Side-chain changes in a nanobody against a Desulfofervidus auxilii nucleotidyltransferase domain-containing protein

Target sequence: MKQPKEYLPSVRIRFLDRGKILRELKELSLTLKKERQDVISIILFGSLAKGNYTGGSDADIIIIVKHSKKDLVERIFEFRKYFLNCSIPVDVLVYTEEEIKKMQHEGFIDSVMKEGVNLTCL

Starting nanobody (VHH) sequence: QVQLVESGGGSVQAGGSLRLSCAASGNTNSIDFAGWFRQAPGKEREGVAALVPKQGRTYYADSVKGRFTVSLDNAKNTVYLQMNSLKPEDTALYYCAAELSSSKGSSDPSSGDLYWGQGTQVTVSA

Modelled complex:
Amino acid sequence: MKQPKEYLPSVRIRFLDRGKILRELKELSLTLKKERQDVISIILFGSLAKGNYTGGSDADIIIIVKHSKKDLVERIFEFRKYFLNCSIPVDVLVYTEEEIKKMQHEGFIDSVMKEGVNLTCL
Amino acid sequence: QVQLVESGGGSVQAGGSLRLSCAASGNTNSIDFAGWFRQAPGKEREGVAALVPKQGRTYYADSVKGRFTVSLDNAKNTVYLQMNSLKPEDTALYYCAAELSSSKGSSDPSSGDLYWGQGTQVTVSA
């Protein structure tokens, strides 16, 4: 028996051109950094960063900011708009430098820092 | 004109449950983002839960994770917040916010309109 869904996923199955997506993400990231002086860096992580993505993969990014008084939900609301023009869905997390420093002993942040692609270099 | 109307607030005892609703009315397109926010007297507004339908993702503040659930009924264009195991510190005015798809297509996705409801009061007594 199938239960009704309360929302519809927007994920599509398709072949991804990683090089194109990386260029899109870099351009959007540089625009964000120009518009928001509090942004320090933007890092791609997850399957797209590692190269083990599928046609249905989203892009996963972490935005590191100098300071914020807002909680995680408000930060996602504030920053997700900068990535609406990417040709695939973008999942956005936002942390302060202090939060990143406190989380460096966690496997997740360690993996992001070691395996991630910094979108705001160059 | 698009309007968001919250309902379902009220008074409950600690440990109780409430379900908030946020109905979008008018000539509305699909919901691209929905969020619940709250503000207690003398405190700054805080985000409680968010839903991004295209990504199929939900987000929660740490203070409510495991107790609150956000959901969307596309047929009714209505966003819900199921609040379980309520605590006195959940007492606040709860607002919904939603960003709706533009009727002009995708040529300027940054022009999507953000709408706020007027709020519904939730009071949790010890």
């Amino acid at each position: 028996m199938k239960q009704p869904k309360e929302y519809l996923p927007s994920v599509r199955i398709r072949f991804l051109d990683r090089g194109k997506i990386l260029r899109e993400l870099k351009e959007l990231s540089l625009t964000l950094k120009k518009e928001r002086q509090d942004v320090i860096s933007i890092i791609l992580f997850g399957s797209l960063a590692k190269g083990n993505y599928t046609g249905g993969s989203d892009a996963d990014i972490i935005i590191i900011v100098k300071h914020s008084k807002k909680d995680l939900v408000e930060r996602i609301f504030e920053f997700r708009k900068y990535f609406l023009n990417c040709s695939i869905p973008v999942d956005v997390l936002v942390y302060t430098e202090e939060e990143i420093k406190k989380m460096q002993h966690e496997g997740f942040i360690d993996s992001v820092m070691k395996e991630g692609v910094n979108l705001t270099c160059l | 004109q698009v309007q968001l109307v919250e309902s379902g607030g009220g008074s409950v005892q600690a440990g109780g449950s409430l379900r908030l609703s946020c109905a979008a009315s008018g000539n509305t397109n699909s919901i691209d983002f929905a969020g619940w926010f709250r503000q207690a007297p003398g405190k700054e507004r805080e985000g409680v839960a968010a839903l991004v339908p295209k990504q199929g993702r939900t987000y929660y503040a740490d203070s409510v994770k495991g107790r609150f659930t956000v959901s969307l009924d596309n047929a009714k264009n209505t966003v819900y917040l199921q609040m379980n195991s309520l605590k006195p510190e959940d007492t606040a005015l709860y607002y919904c916010a939603a960003e709706l798809s533009s009727s002009k297509g995708s040529s300027d996705p940054s022009s999507g309109d953000l709408y706020w409801g007027q709020g519904t009061q939730v009071t949790v007594s010890a």

The site on this nucleotidyltransferase domain-containing protein combines a helix, strands and nearby loops. The helix presents hydrophobic V73, I76 and F77 beside charged E74 and R80, while D60 and D91 on the strands and D58 on a loop form an acidic patch. Both chains are numbered sequentially, without an antibody numbering scheme. All structures and outcomes described here come from computation, and none has been measured. Each round is compared with the parent, the best design up to that point.

Round 1 changes Q to T at position 55, G to L at position 56 and Y to L at position 59, all in CDR2. The combination is predicted to destabilize the complex. Neither this variant nor the starting nanobody can be placed reliably on the target, so contacts offer no explanation.

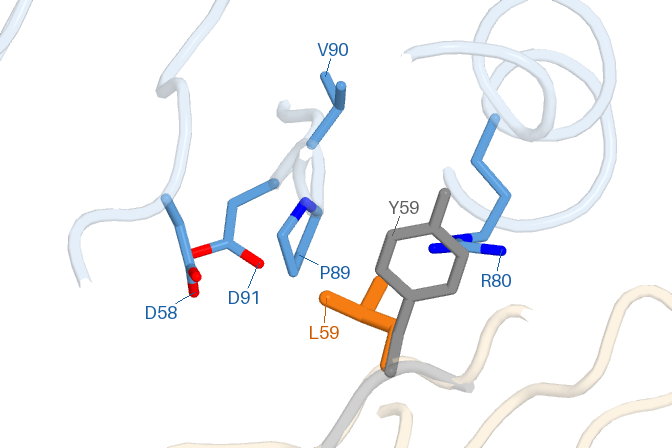
Y to L at position 59 near target R80 and D91, with the old binder overlaid on the new pose, the old side chain gray, the new one orange and target residues blue. Here and below, any dashes link polar atoms that lie close in one sampled model; the text follows the consensus of the predictions, so the two can differ.

Round 2 changes F to L at position 33 in CDR1 and S to Y at position 107 in CDR3. Together they are predicted to stabilize the complex greatly, and this design becomes the parent. The nanobody now has a defined pose, with L33 against target I76 and F77. Its Y107 lies on target K81 and L84 and makes a backbone hydrogen bond to N85. Both plausibly bury nonpolar surface, but their contributions cannot be separated.

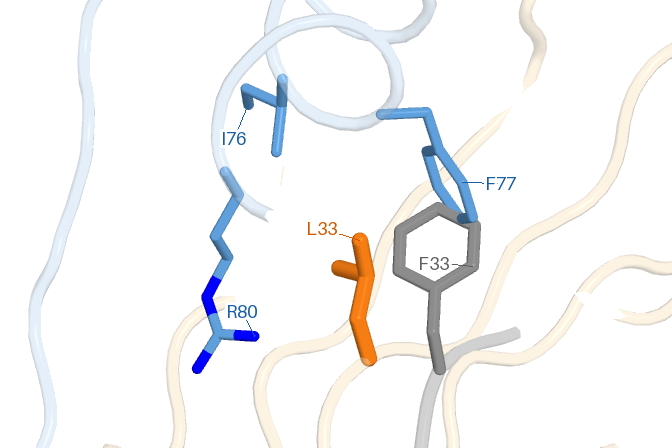
F to L at position 33, with target I76, F77 and R80.

Round 3 changes R to L at position 57 and Y to F at position 59, in CDR2. The pair is predicted to destabilize the complex and is dropped. Binder R57 forms salt bridges with target D60 and D91, whereas leucine finds no lasting partner. F59 keeps the tyrosine's packing on target I76 but lacks the hydroxyl that bonds to D91. Losing polar contacts with the acidic patch is the likely cost, though either change could dominate.

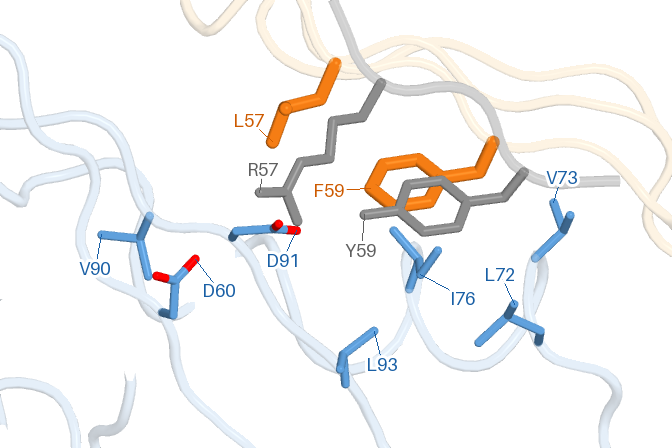
Y to F at position 59 and R to L at position 57, with target D60, I76 and D91.

Round 4 changes S to Y at position 106 in CDR3. Predicted stability is about the same, so the parent stands. Both side chains only graze target N85, and the larger ring appears to find nothing more to cover.

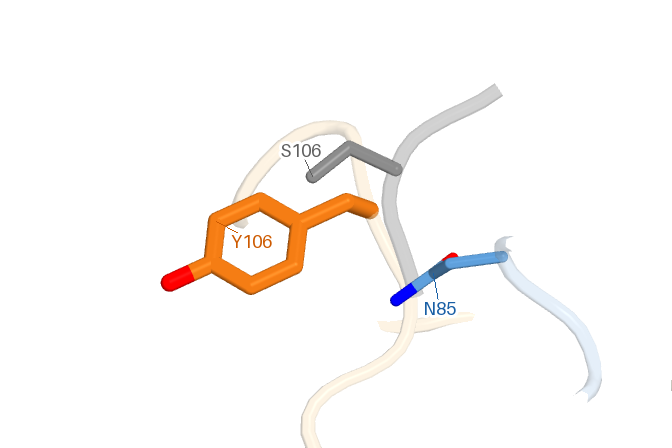
S to Y at position 106, with target N85.

Round 5 combines V to Y at position 52 in CDR2 with S to Y at position 106 and P to E at position 109 in CDR3. This set is predicted to stabilize the complex, and all three changes are carried forward. Where V52 hardly reaches target R80, Y52 packs against I76, R80 and D91 and hydrogen bonds to the backbone of V92. The pose shifts, bringing binder A50 onto target V73. Neither Y106 nor E109 holds a steady contact, and the proline's packing on target Y82 is lost. Y52 is thus the likeliest source of the gain, although this round does not isolate it.

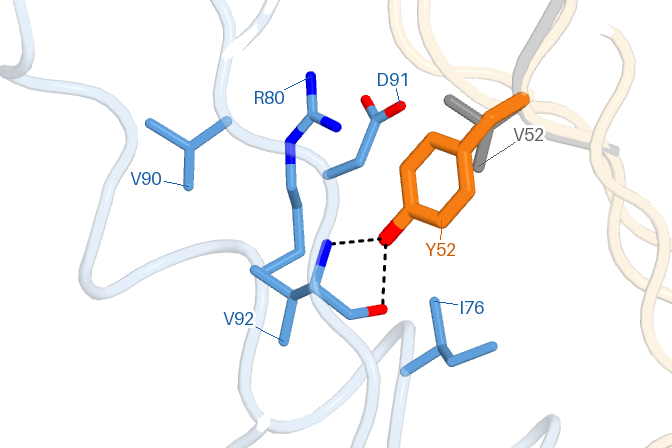
V to Y at position 52, with the old binder overlaid on the new pose beside target I76, R80, D91 and V92.

Round 6 changes L to V at position 33 and A to G at position 34, in CDR1. A large destabilization is predicted, and the parent is kept. L33 touches target I76, F77 and R80, but the shorter valine loses I76. In the shifted pose, binder G47 gains a backbone hydrogen bond to target E74, while binder E46 approaches the like charge of target D71. Poorer packing, repulsion and glycine's flexibility may all contribute.

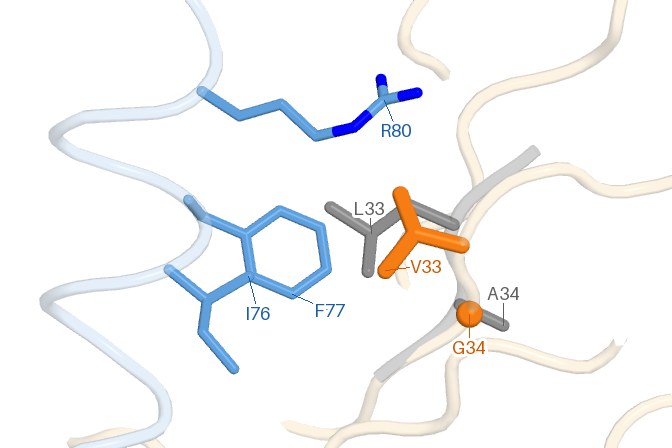
L to V at position 33 and A to G at position 34, with target I76, F77 and R80.

Round 7 changes Q to H at position 55 in CDR2 and D to F at position 113 in CDR3. The predicted effect is neutral, and neither is kept. Q55 only skims the acidic patch, whereas H55 hydrogen bonds to and rests on target D58, which binder K54 now also packs against. These extra contacts bring no evident benefit. Position 113 has no steady partner in either form.

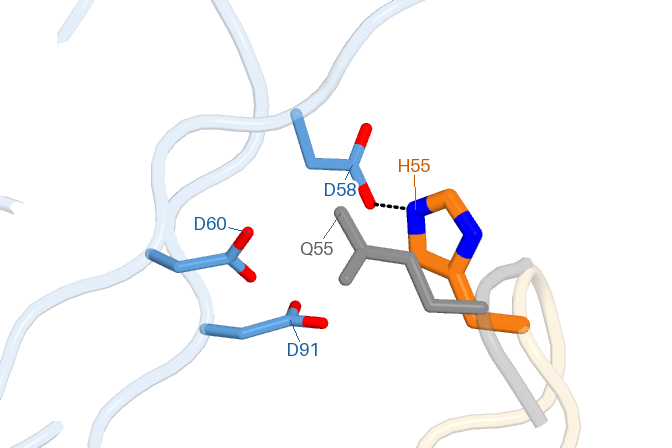
Q to H at position 55, with target D58, D60 and D91.

Round 8 changes Y to N at position 52. This alone is predicted to destabilize the complex strongly, so tyrosine stays. Asparagine hydrogen bonds to target D91 but gives up the packing on I76, R80 and D91 and the bond to the V92 backbone. A small polar group apparently cannot replace a ring that spans helix and strand.

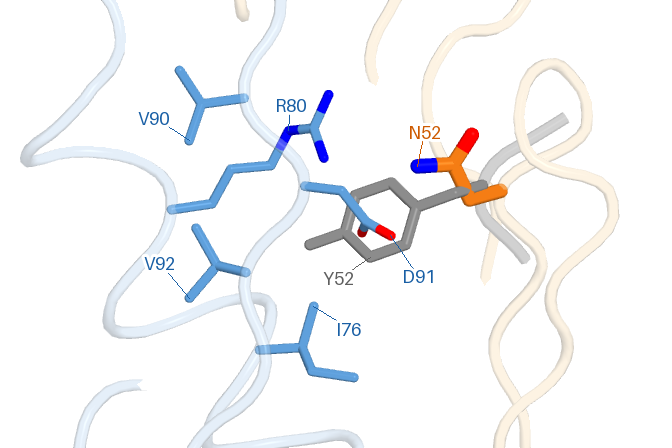
Y to N at position 52, with target I76, R80, D91 and V92.

Round 9 changes L to M at position 33 and A to Y at position 34. The complex is predicted to be sharply destabilized, and both are discarded. Methionine keeps leucine's partners, and Y34, like alanine, only brushes target F77. Elsewhere, binder F37, Y52 and A97 lose their packing on target V73, I76 and F77, respectively. New contacts, including a salt bridge from binder D32 to target R80, do not compensate. The bulk of Y34 may disturb its neighbors, but methionine cannot be ruled out.

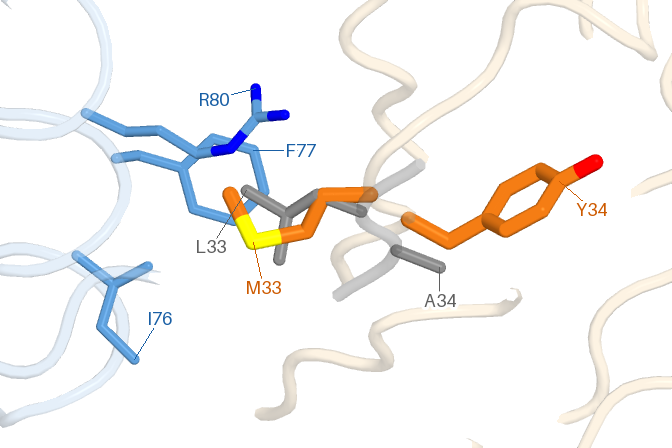
L to M at position 33 and A to Y at position 34, with target I76, F77 and R80.

Round 10 changes L to Y at position 33, which is predicted to destabilize the complex greatly and is not kept. Tyrosine retains target F77 and R80 but loses I76. The pose shifts, with binder W116 replacing A97 against target F77 and binder G47 bonding to target E74. An aromatic ring seems to fit this spot less well than leucine, consistent with the unresolved pose of the designs carrying F33.

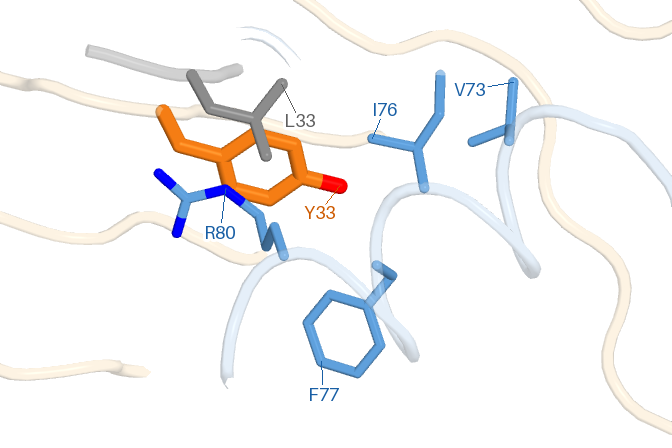
L to Y at position 33, with target V73, I76, F77 and R80.

Round 11 changes K to R at position 54 in CDR2. It is predicted to stabilize the complex and gives the new parent. Arginine preserves lysine's salt bridge with target D58, adds a hydrogen bond to the backbone of target G56 and lies against P89. Its broad guanidinium group probably helps by engaging several partners at once.

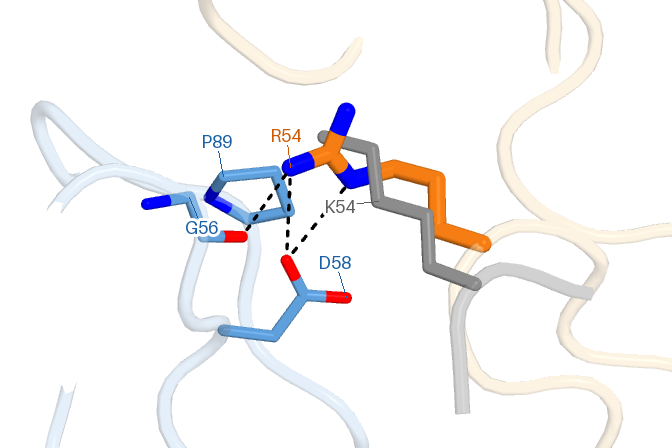
K to R at position 54, with target G56, D58 and P89.

Round 12 changes Y to N at position 52, Y to R at position 106 and S to H at position 110. Destabilization is predicted, so the parent remains. N52 again trades the ring's packing and backbone bond for a hydrogen bond to target D91, and R106 holds no contact. In a shifted pose, H110 in CDR3 bonds to the backbone at target C86 and S87 and packs against I88 and P89, where serine only grazes L84. These gains may partly offset the loss of Y52.

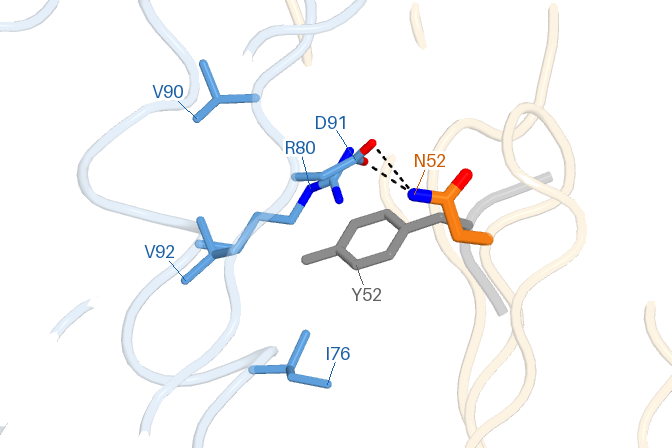
Y to N at position 52, with target I76, R80, D91 and V92.

Round 13 changes D to L at position 32 in CDR1 and Q to S at position 55. Predicted stability is essentially unchanged, and the parent is retained. Binder residue 32 scarcely meets target R80 in either form. S55 exchanges glutamine's packing on target D58 for a hydrogen bond to D91.

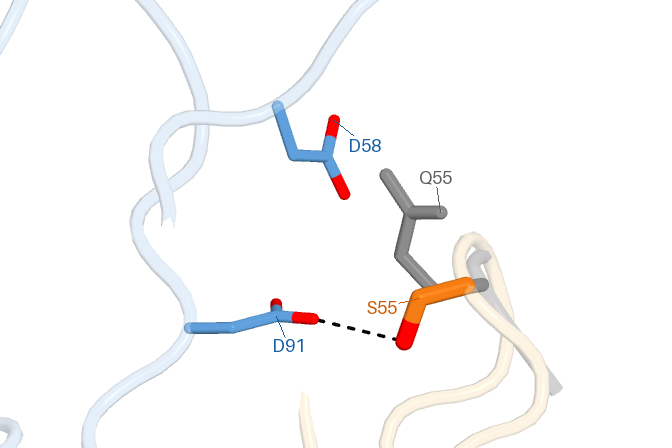
Q to S at position 55, with target D58 and D91.

Round 14 changes Q to S at position 55 alone. It is predicted neither to stabilize nor to destabilize the complex, and is not adopted. The same switch from target D58 to D91 occurs, suggesting an even trade.

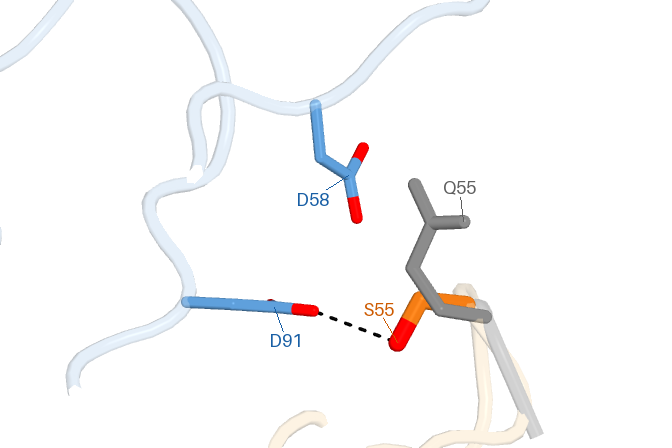
Q to S at position 55, beside target D58 and D91.

Round 15 pairs Q to S at position 55 with G to A at position 112 in CDR3. The prediction is level with the parent, which stays. S55 again bonds to target D91, and alanine's added methyl leaves position 112 only marginally in touch with target L84.

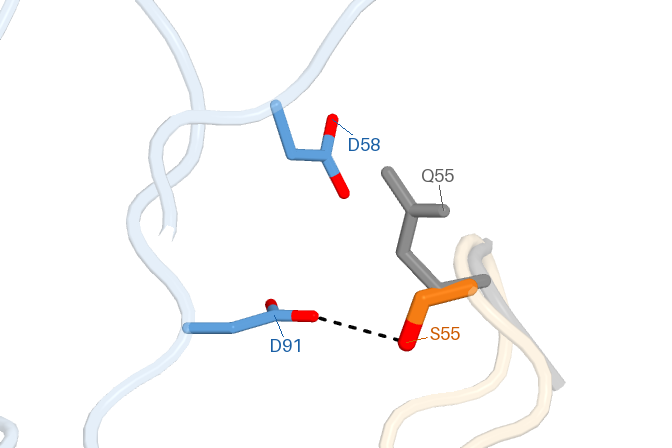
Q to S at position 55, near target D58 and D91.

Round 16 changes D to L at position 32, Q to S at position 55 and R to N at position 57. No appreciable change in stability is predicted, and none is carried forward. L32 and S55 behave as before. N57 loses arginine's salt bridge with target D60 but hydrogen bonds to D91. Unlike leucine in round 3, it keeps a polar link to the acidic patch, which may be enough.

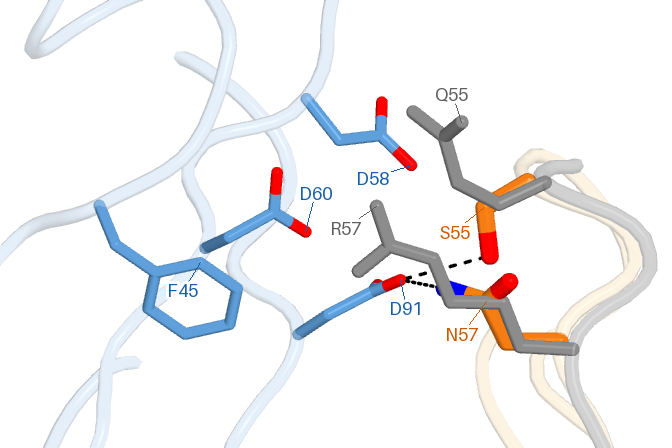
Q to S at position 55 and R to N at position 57, with target D58, D60 and D91.

Round 17 pairs Q to S at position 55 with S to N at position 111 in CDR3. The complex is predicted to be about as stable as with the parent, which is kept. S55 repeats its bond to target D91. S111 packs against target L84, while asparagine only brushes L84 and N85, so that packing seems dispensable.

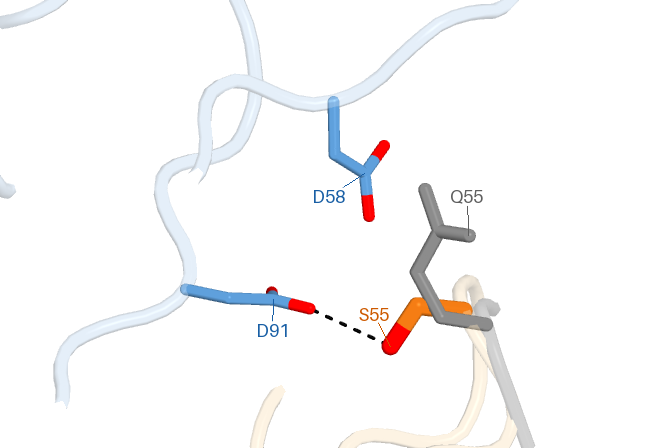
Q to S at position 55, alongside target D58 and D91.

The best design overall comes from round 11: QVQLVESGGGSVQAGGSLRLSCAASGNTNSIDLAGWFRQAPGKEREGVAALYPRQGRTYYADSVKGRFTVSLDNAKNTVYLQMNSLKPEDTALYYCAAELSSSKGYYDESSGDLYWGQGTQVTVSA

It differs from the start by L33, Y52, R54, Y106, Y107 and E109, and is predicted to form a far more stable complex, with a confidently modelled interface.

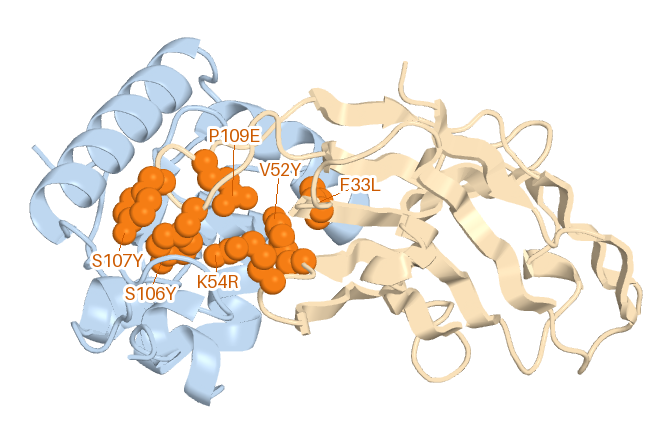
The final complex, with the target pale blue, the binder pale orange and side chains that differ from the start as orange spheres.

The predictions favor a binder that covers the target's hydrophobic helix and offers polar groups to its acidic patch. The clearest preferences are leucine at position 33 against target I76, F77 and R80, tyrosine at 52 reaching from target I76 to the V92 backbone, and arginine at 54 beside target D58. Around them, binder F37, A50, Y59, A97 and L114 add packing on the helix, while binder R45, R57 and E99 pair with target E74, D60 and R80. Y107 ends up against target R14, but its own contribution is untested.

Binder positions 32, 106 and 111 to 113 appear tolerant of the changes tried, as is position 55 for histidine or serine, and extra contacts there do not necessarily improve predicted stability. The predictions disfavor tyrosine at 33 and a small polar residue at 52. From combined changes, they also argue against resizing positions 33 and 34 together and against stripping the polar groups from both 57 and 59.